Shaping a nanobody to the strand and helix of HPr

A protein surface made of an exposed strand beside a helix poses a mixed chemical problem. The strand edge offers backbone groups that need precisely aligned hydrogen-bond partners, while the side chains around it combine greasy patches with amides and charges that are costly to strip of water. Such a site was the subject here, on the phosphocarrier protein HPr from a bacterium of the Terrabacteria group, and the binder was a 124-residue nanobody. All structures and effects on binding came from computation, and none was tested by experiment.

Target sequence: MRVETIIKHEIGLHARPAAMFVQSASKYQADICVTYNGKEANGKSLLSVLGLGITKNAPITIHAVGQDSQAALQELQALIDGNFGE

Starting nanobody sequence: QVQLVESGGGLVQPGGSLRLSCAASGFTSSIKIMAWFRQAPGKEREGVSWLNIKSGIKTYVDSVKDRFTISRHNANNTVYLQMNMLKPEDTAIYYCAASRSKRLQFEPEGYDYWGQGTQVTVSS

Computed backbone of the complex, before any changes:
């Protein structure tokens, strides 16, 4: 399954938002991949996610593959919808 | 009270395209998710694509990646499914569904309102 969304946080997907994303993704068995501007990152690796350079208003894709991929995407979507608790 | 009406189904050759429409009427302000499900002969109803109304987040199953696009026009409360590069395995009844909740958004059981369905047949 894959999700298309826009990151609206003021600092994009860096610092605390990136850490929250990675922490949430790491709870699931599914493989999680984040794509931005044709670059891919392991969604469970903070360094890889930071390396994408995702800024405010960036369009991204989240791809989840695995037995619990629906639960993973539901949590990650809720995190993005809630603007990482901010 | 929400009513959903699908249209745009039909018979198409492999590789062809169809655009499905789902017109929503009634108390649509309560709707948080609109989605497309499909049911092939002898199979259970399965999710295809989902749209979060407020955030615009779009979700797709892998089997339709890069072929199907969900979209919405705010002015007429209509959700679309553009289906390109159609394959025989896409043959099914396609249902529009709407939910007042995001809790079970990927499961048919999480949906409060259903359309009657529109047939899509992909065959030579």
């Amino acid at each position: 399954m894959r999700v298309e969304t826009i990151i609206k946080h003021e600092i994009g997907l860096h610092a605390r938002p990136a850490a929250m994303f990675v922490q949430s993704a790491s709870k699931y068995q599914a493989d999680i991949c984040v794509t931005y501007n044709g670059k891919e990152a392991n969604g469970k690796s903070l360094l890889s996610v930071l390396g994408l350079g995702i800024t405010k208003n960036a369009p991204i894709t989240i791809h989840a593959v695995g037995q619990d991929s629906q639960a993973a995407l539901q949590e990650l979507q809720a995190l993005i919808d809630g603007n990482f608790g901010e | 009270q929400v009513q959903l009406v699908e249209s745009g189904g039909g018979l198409v050759q492999p590789g062809g395209s169809l655009r499905l429409s789902c017109a929503a009427s009634g108390f649509t302000s309560s709707i948080k998710i609109m989605a497309w499900f499909r049911q092939a002969p002898g199979k259970e109803r399965e999710g295809v694509s989902w749209l979060n109304i407020k955030s615009g987040i779009k979700t797709y199953v892998d089997s339709v990646k890069d072929r199907f696009t969900i979209s919405r026009h705010n002015a007429n409360n209509t959700v679309y499914l553009q289906m390109n590069m159609l394959k025989p395995e896409d043959t099914a009844i396609y249902y529009c569904a709407a939910s007042r909740s995001k809790r079970l958004q990927f499961e048919p059981e999480g949906y409060d309102y259903w359309g009657q369905g529109t047939q899509v047949t992909v065959s030579s």

Residues were numbered sequentially along each chain, without an antibody numbering scheme. In the starting model, the binder's K58 in CDR2 and Y60 in the framework paired backbone to backbone with the target's strand residues E4 and R2. The binder's W50 lay against target M1, and its D62 hydrogen-bonded to target M1 and H63. CDR3 faced the target helix carrying Q70, L73, Q74, Q77 and D81. Each candidate was built from the best design so far and compared with it, and every change was in the binder.

The first candidate combined G56N in CDR2 with R103N and Q105R in CDR3, and was expected to reduce affinity sharply. Beforehand, G56 had grazed target E4, the backbone of R103 had hydrogen-bonded to target Q74, and Q105 had hydrogen-bonded to target Q77. The variant could not be placed on HPr with confidence, so its contacts were unknown and no single change could be blamed. It was set aside.

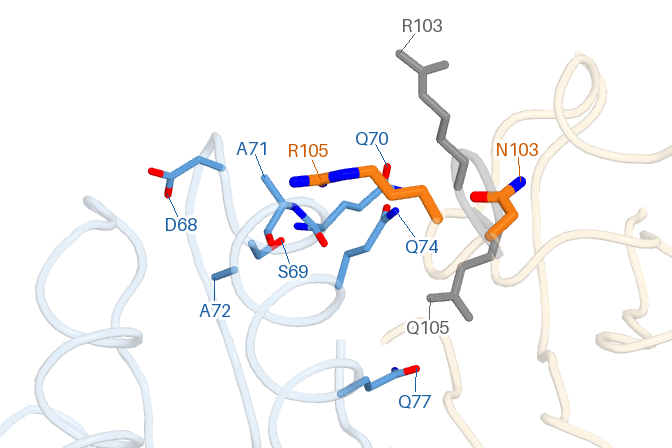
Q105R and R103N laid onto the earlier pose near target Q70, Q74 and Q77, with old side chains in gray, new ones in orange and target residues in blue. These views use one predicted model apiece and draw its polar contacts as dashes; the description keeps to bonds found in a majority of the models.

S55P, in CDR2, was expected to leave affinity about the same. The serine had hydrogen-bonded to target D81, whereas proline, which has no donor, simply rested against that residue. The bond therefore seemed replaceable, as solvent-exposed hydrogen bonds often are. The starting design was retained.

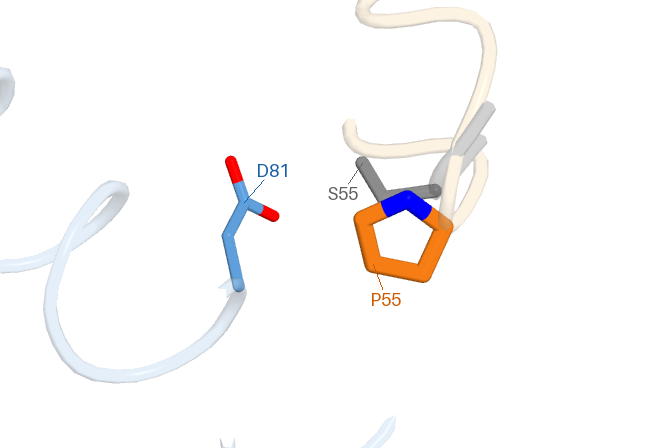
S55P beside target D81.

With R103M alone, a large reduction in affinity was expected. This CDR3 arginine had bonded to target Q74 through its backbone, which methionine could in principle also do, yet the variant had no reliable pose. The contacts did not explain the loss, though arginine may have supported the loop's shape or supplied useful charge. The change was dropped.

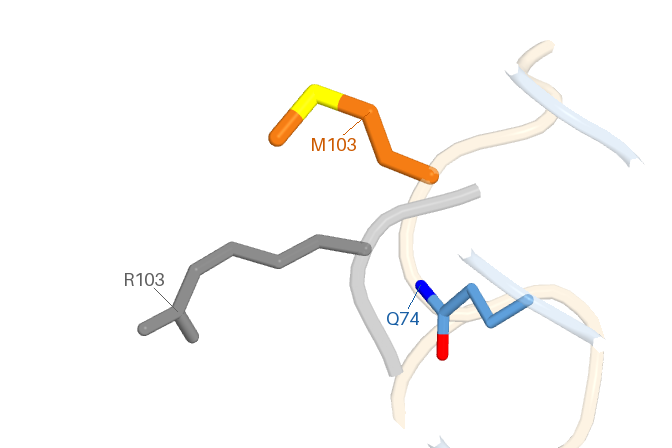
R103M beside target Q74.

N52K in CDR2, with K102R and F106Y in CDR3, was expected to reduce affinity greatly. N52 had hydrogen-bonded to target D81, and K102 had made a salt bridge to D81 and a backbone bond to target Q74. F106 had nestled among target M1, Q70, L73 and Q74. Positive side chains might seem to suit an aspartate, but no dependable complex emerged, and the effects of the three discarded changes could not be separated.

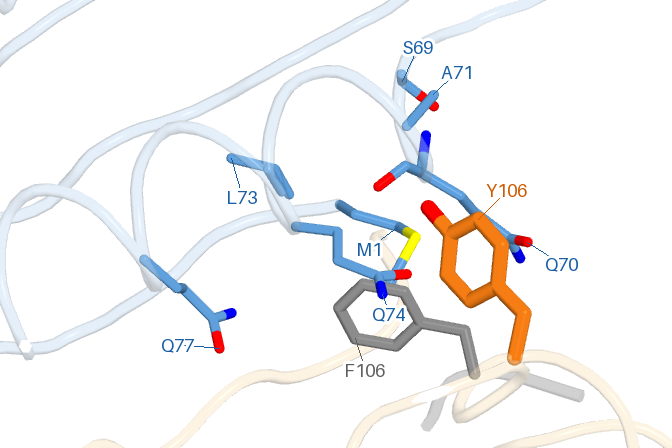
F106Y laid onto the earlier pose among target M1, Q70, L73 and Q74.

F106L by itself was also expected to cause a steep fall in affinity. The phenylalanine had spanned target M1 on the strand and Q70, L73 and Q74 on the helix, and with leucine the binding pose became uncertain. Since leucine is hydrophobic too, the ring's size and flat face probably mattered. F106 stayed.

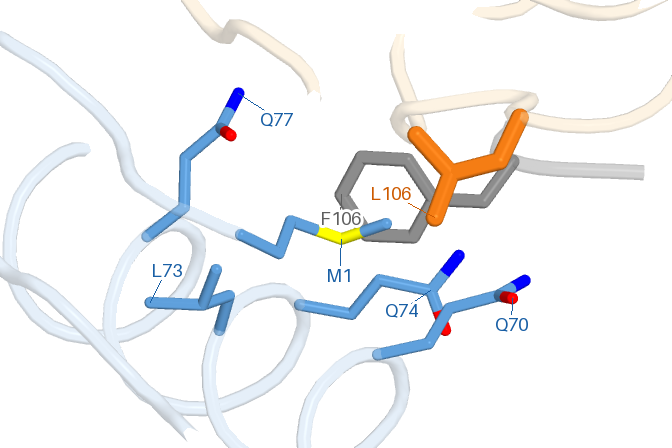
F106L near target M1, Q70, L73, Q74 and Q77.

For F106A, the expected affinity was again far lower. Alanine cut the side chain back to a methyl group, removing the ring that had met target M1 and the helix, and no trustworthy placement was found. This agreed with the idea that the position had a broad surface to cover. The starting design remained the best so far.

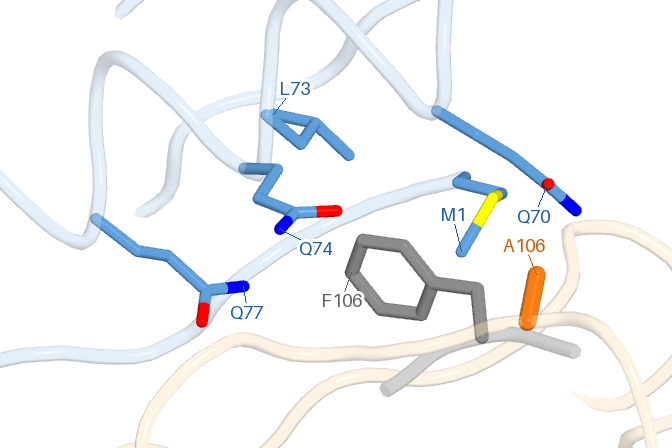
F106A laid onto the earlier pose near target M1, Q70, L73, Q74 and Q77.

G56N, now on its own, was expected to enhance affinity. Both glycine and asparagine only brushed target E4, so no new contact accounted for the gain. Asparagine tolerates many of the turn conformations that glycine adopts while being less flexible, and it may have steadied CDR2. This became the best design so far, which also suggested that the first candidate's loss had involved its CDR3 changes.

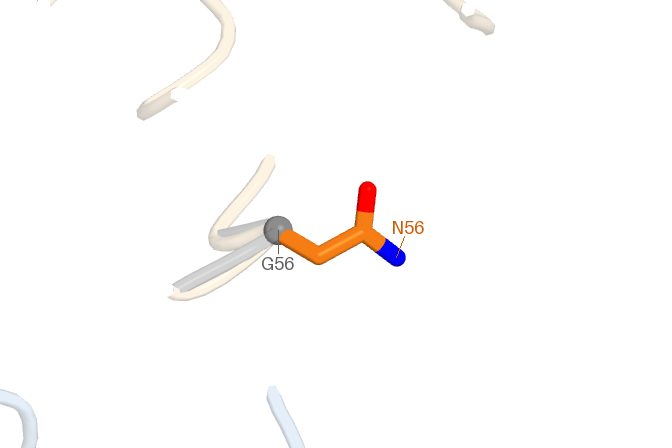
G56N, with no target residue close enough to be drawn.

Adding S55E and K58L in CDR2 and F106I in CDR3 was expected to reduce affinity severely. In the design they were added to, S55 only skimmed target D81, K58 paired with the backbone of target E4, and F106 lay against target M1, Q70 and Q74. The variant lacked a credible pose. A glutamate near an aspartate, a lost positive charge and a missing ring were all plausible causes, and none of the changes was kept.

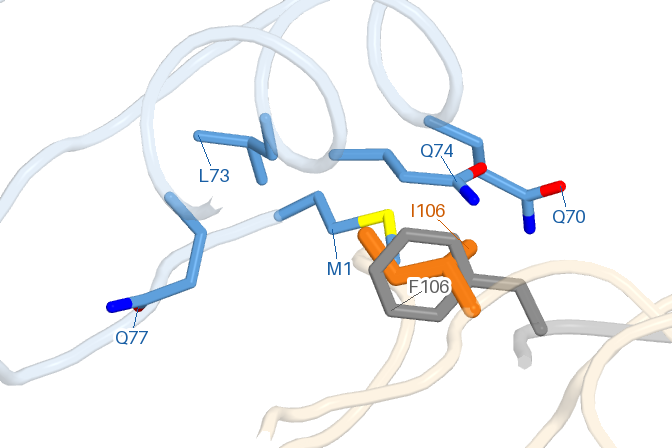
F106I near target M1, Q70, L73, Q74 and Q77.

S55G was expected to lower affinity by a wide margin. The serine had made only glancing contact with target D81, yet with glycine the nanobody could no longer be positioned reliably. So slight a contact did not explain the result, and an effect on the CDR2 turn in this sequence context was only a possibility. The G56N design stood.

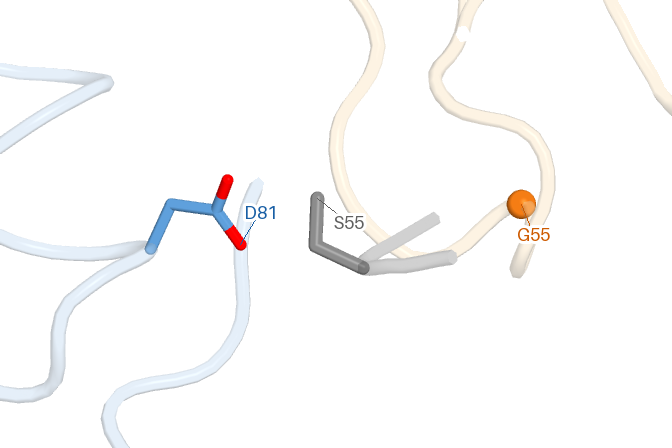
S55G laid onto the earlier pose near target D81.

Three CDR3 changes, K102R, R103S and Q105L, were together expected to reduce affinity substantially. K102 had bonded to target Q74 and D81, R103 had lightly touched Q74, and Q105 had hydrogen-bonded to target Q77. Leucine could not have reproduced that last bond, and arginine presents its charge differently from lysine. With no convincing model of the complex, the cause stayed unresolved, and the set was rejected.

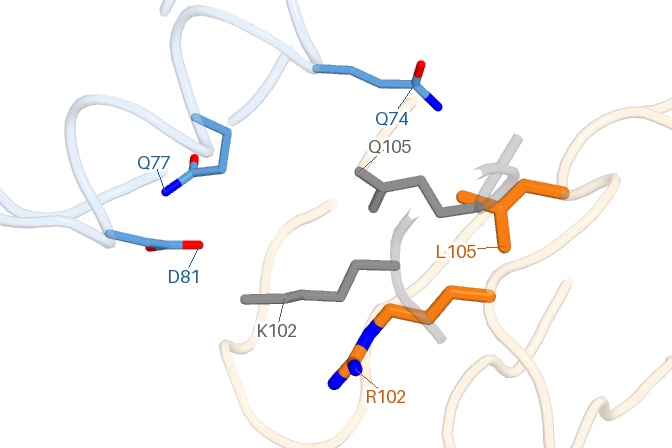
Q105L and K102R near target Q74, Q77 and D81.

Y111F, in CDR3, was expected to make little difference to affinity. Neither ring had a steady contact with HPr, but removing the hydroxyl came with a shift elsewhere in the loop. Binder K102 lost its backbone bond to target Q74 and its salt bridge to D81, while binder L104 gained a backbone bond to Q74 and settled against Q77. The two arrangements appeared to be of similar worth, and the change was not adopted.

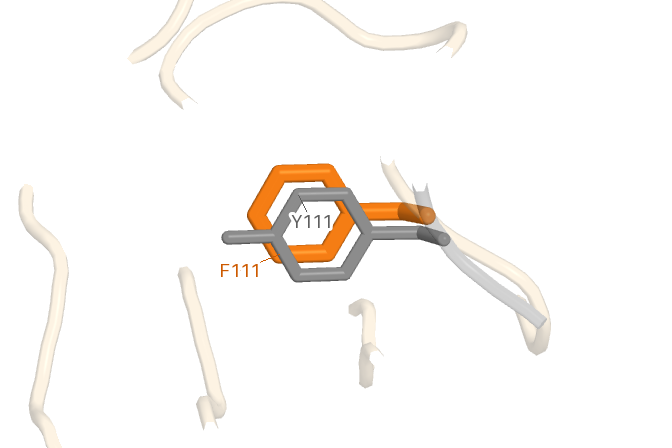
Y111F, with no target residue near enough to be drawn.

A large loss of affinity was expected from K58Y, in CDR2. The lysine had paired with target E4 through backbone atoms that tyrosine also has, but the variant gave no secure pose. One possible reason was that a flexible, positive side chain suited the neighborhood of that glutamate better than a neutral ring. K58 was kept.

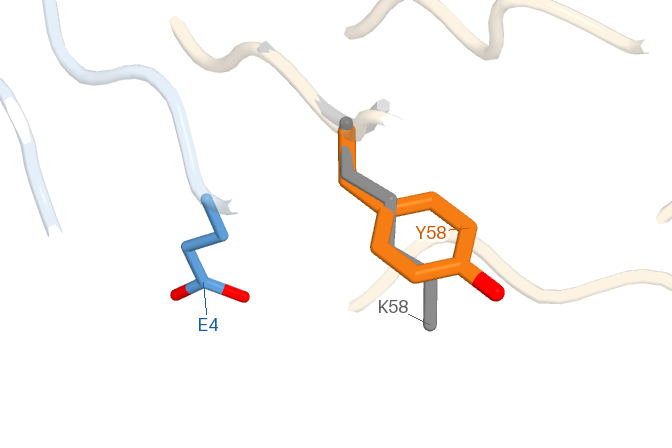
K58Y laid onto the earlier pose beside target E4.

Next door in CDR2, I57Y was expected to reduce affinity drastically. Isoleucine had fitted against target T5 on the strand and Q77 on the helix, and the tyrosine variant could not be placed with any certainty. The space between strand and helix may have required a particular compact shape that a long ring could not match. The change was discarded.

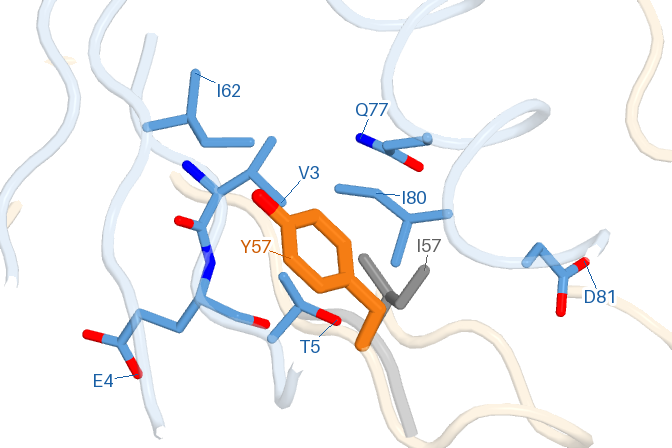
I57Y laid onto the earlier pose near target T5, Q77, I80 and D81.

The combination of I33T in CDR1, S55G in CDR2 and Y111F in CDR3 was expected to enhance affinity greatly. None of the new side chains had a steady target contact, but the interface around them rearranged. Binder T59 gained packing on target M1, and binder L104 formed a backbone bond to target Q74 and leaned on Q77. Meanwhile, binder I57 left target T5, T59 lost its hydrogen bond to Q77, and K102 lost its backbone bond to Q74.

Separately, S55G had been strongly unfavorable and Y111F neutral, while I33T was never tried alone. The gain could thus have come from I33T or from the changes acting together, perhaps by reshaping the loops. All three were carried forward with G56N as the best design so far.

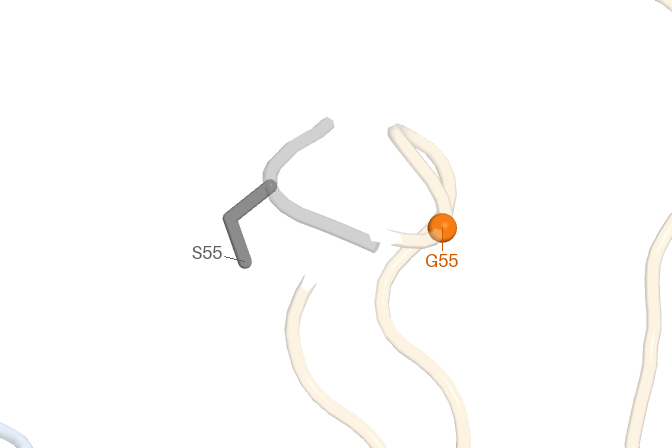
S55G, with the old binder laid onto the new pose and no target residue close enough to be drawn.

On this background, K58D was expected to reduce affinity heavily. It put a negative side chain on the CDR2 residue whose backbone had paired with target E4, and the pose became unreliable. Repulsion between the acids was a reasonable inference, as was aspartate's poor tendency to form strands. Like leucine and tyrosine before it, aspartate also removed the positive charge. Lysine was retained.

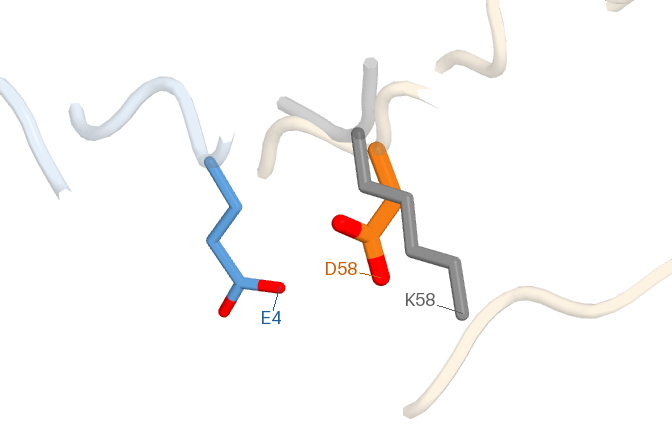
K58D laid onto the earlier pose beside target E4.

T59I in CDR2, with L104R and F106I in CDR3, was expected to give much lower affinity. T59 had lain against target M1 and V3, L104 had engaged target Q74 and Q77, and F106 had covered M1 and the nearby helix. No believable complex resulted. Losing the ring was a likely contributor, given the earlier single changes there, but the other two could not be judged separately. None was taken up.

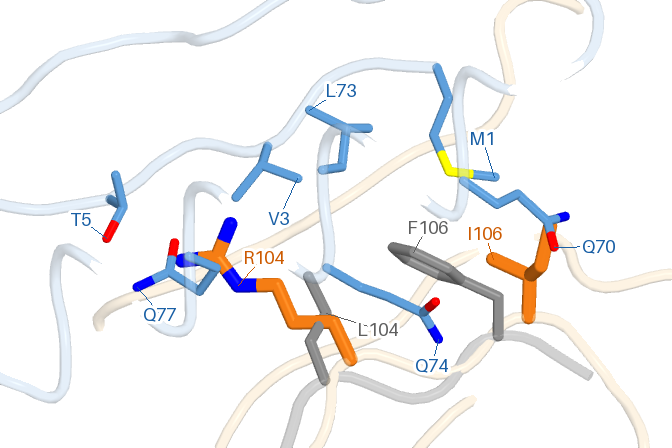
F106I and L104R laid onto the earlier pose near target M1, L73, Q74 and Q77.

I57L was expected to reduce affinity. Leucine still rested on target Q77, as isoleucine had, so the list of partners did not explain the decline. Isoleucine branches closer to the backbone, which favors an extended strand and may have given a closer fit at this CDR2 position. I57 stayed.

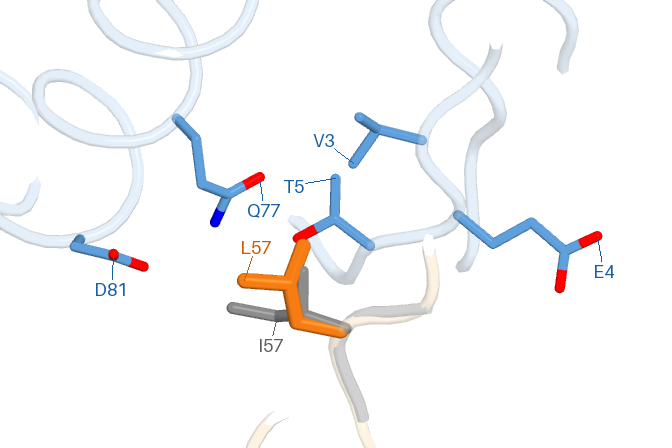
I57L near target V3, T5 and Q77.

With N56M and I57H in CDR2 and Q105T in CDR3, affinity was expected to drop markedly. N56 had only grazed target E4, T5, I6 and K8, whereas M56 made a backbone bond to T5 and packed against I6 and K8. I57 had touched just Q77, while H57 hydrogen-bonded to target T5 and D81 and pressed on T5, Q77, I80 and D81. Position 105 remained marginal, with threonine brushing Q70 as well as Q74.

Binder R103 and L104 also gained contacts with target Q74 and L73, respectively. However, binder W50 lost its packing on target M1, D62 on H63, and F106 on Q70. The new contacts may have drawn the nanobody away from a more valuable patch, and the changes were not kept.

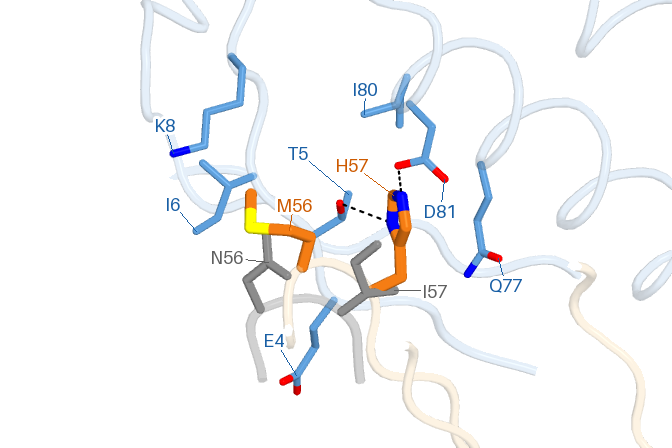
I57H and N56M near target T5, I6, K8, Q77, I80 and D81.

K54R, G55S and N56G, all in CDR2, were expected to reduce affinity strongly. Positions 54 and 55 had no steady target contact before or after, and glycine gave up the light touches of N56 on target E4, T5, I6 and K8. These small differences hardly explained the loss. Two changes restored starting residues, so the result fitted a role for the turn's conformation, although K54R could also have contributed. The set was dropped.

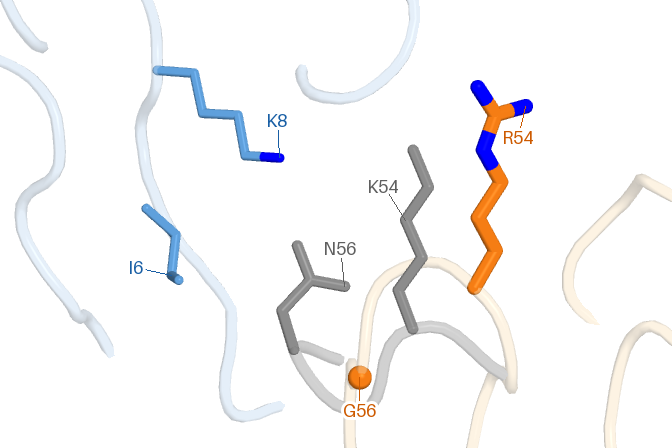
N56G and K54R near target I6 and K8.

The best design overall carried I33T, S55G, G56N and Y111F. It was expected to have much higher affinity than the starting nanobody, though its modeled interface was only moderately certain.

Final nanobody sequence: QVQLVESGGGLVQPGGSLRLSCAASGFTSSIKTMAWFRQAPGKEREGVSWLNIKGNIKTYVDSVKDRFTISRHNANNTVYLQMNMLKPEDTAIYYCAASRSKRLQFEPEGFDYWGQGTQVTVSS

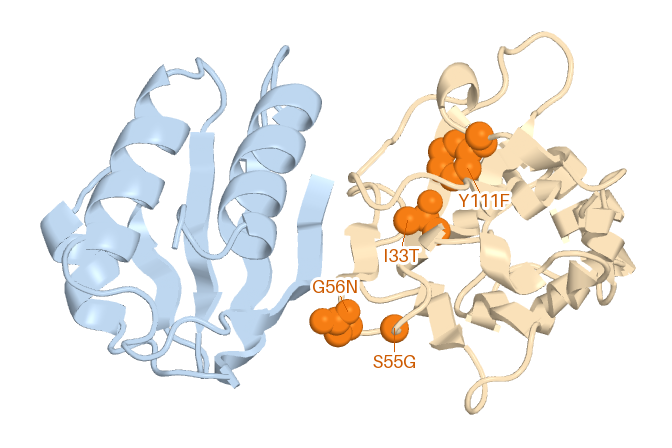
The final complex, with HPr in pale blue, the nanobody in pale orange and side chains that differ from the start as orange spheres.

Along the target's strand, the predictions favored backbone pairing of binder K58 and Y60 with E4 and R2, with a positive side chain at 58 and isoleucine at 57 against target Q77. Target M1 was surrounded by binder W50, T59 and F106, while the acidic binder D62 bonded to target M1, R2 and H63. Along the helix, they favored phenylalanine at 106 against target Q70, L73 and Q74, accompanied by binder L104 at Q74 and Q77 and a hydrogen bond from binder E107 to Q70. Of these positions, only 57, 58 and 106 were probed by single changes.

The predictions argued against smaller aliphatic residues at 106, tyrosine or aspartate at 58, leucine or tyrosine at 57, and methionine in place of R103. They did not reward extra contacts that came with lost packing around target M1. They favored preserving that central fit and refining the loops around it, with N56 and the combination of T33, G55 and F111, all residues that made little or no direct contact with HPr.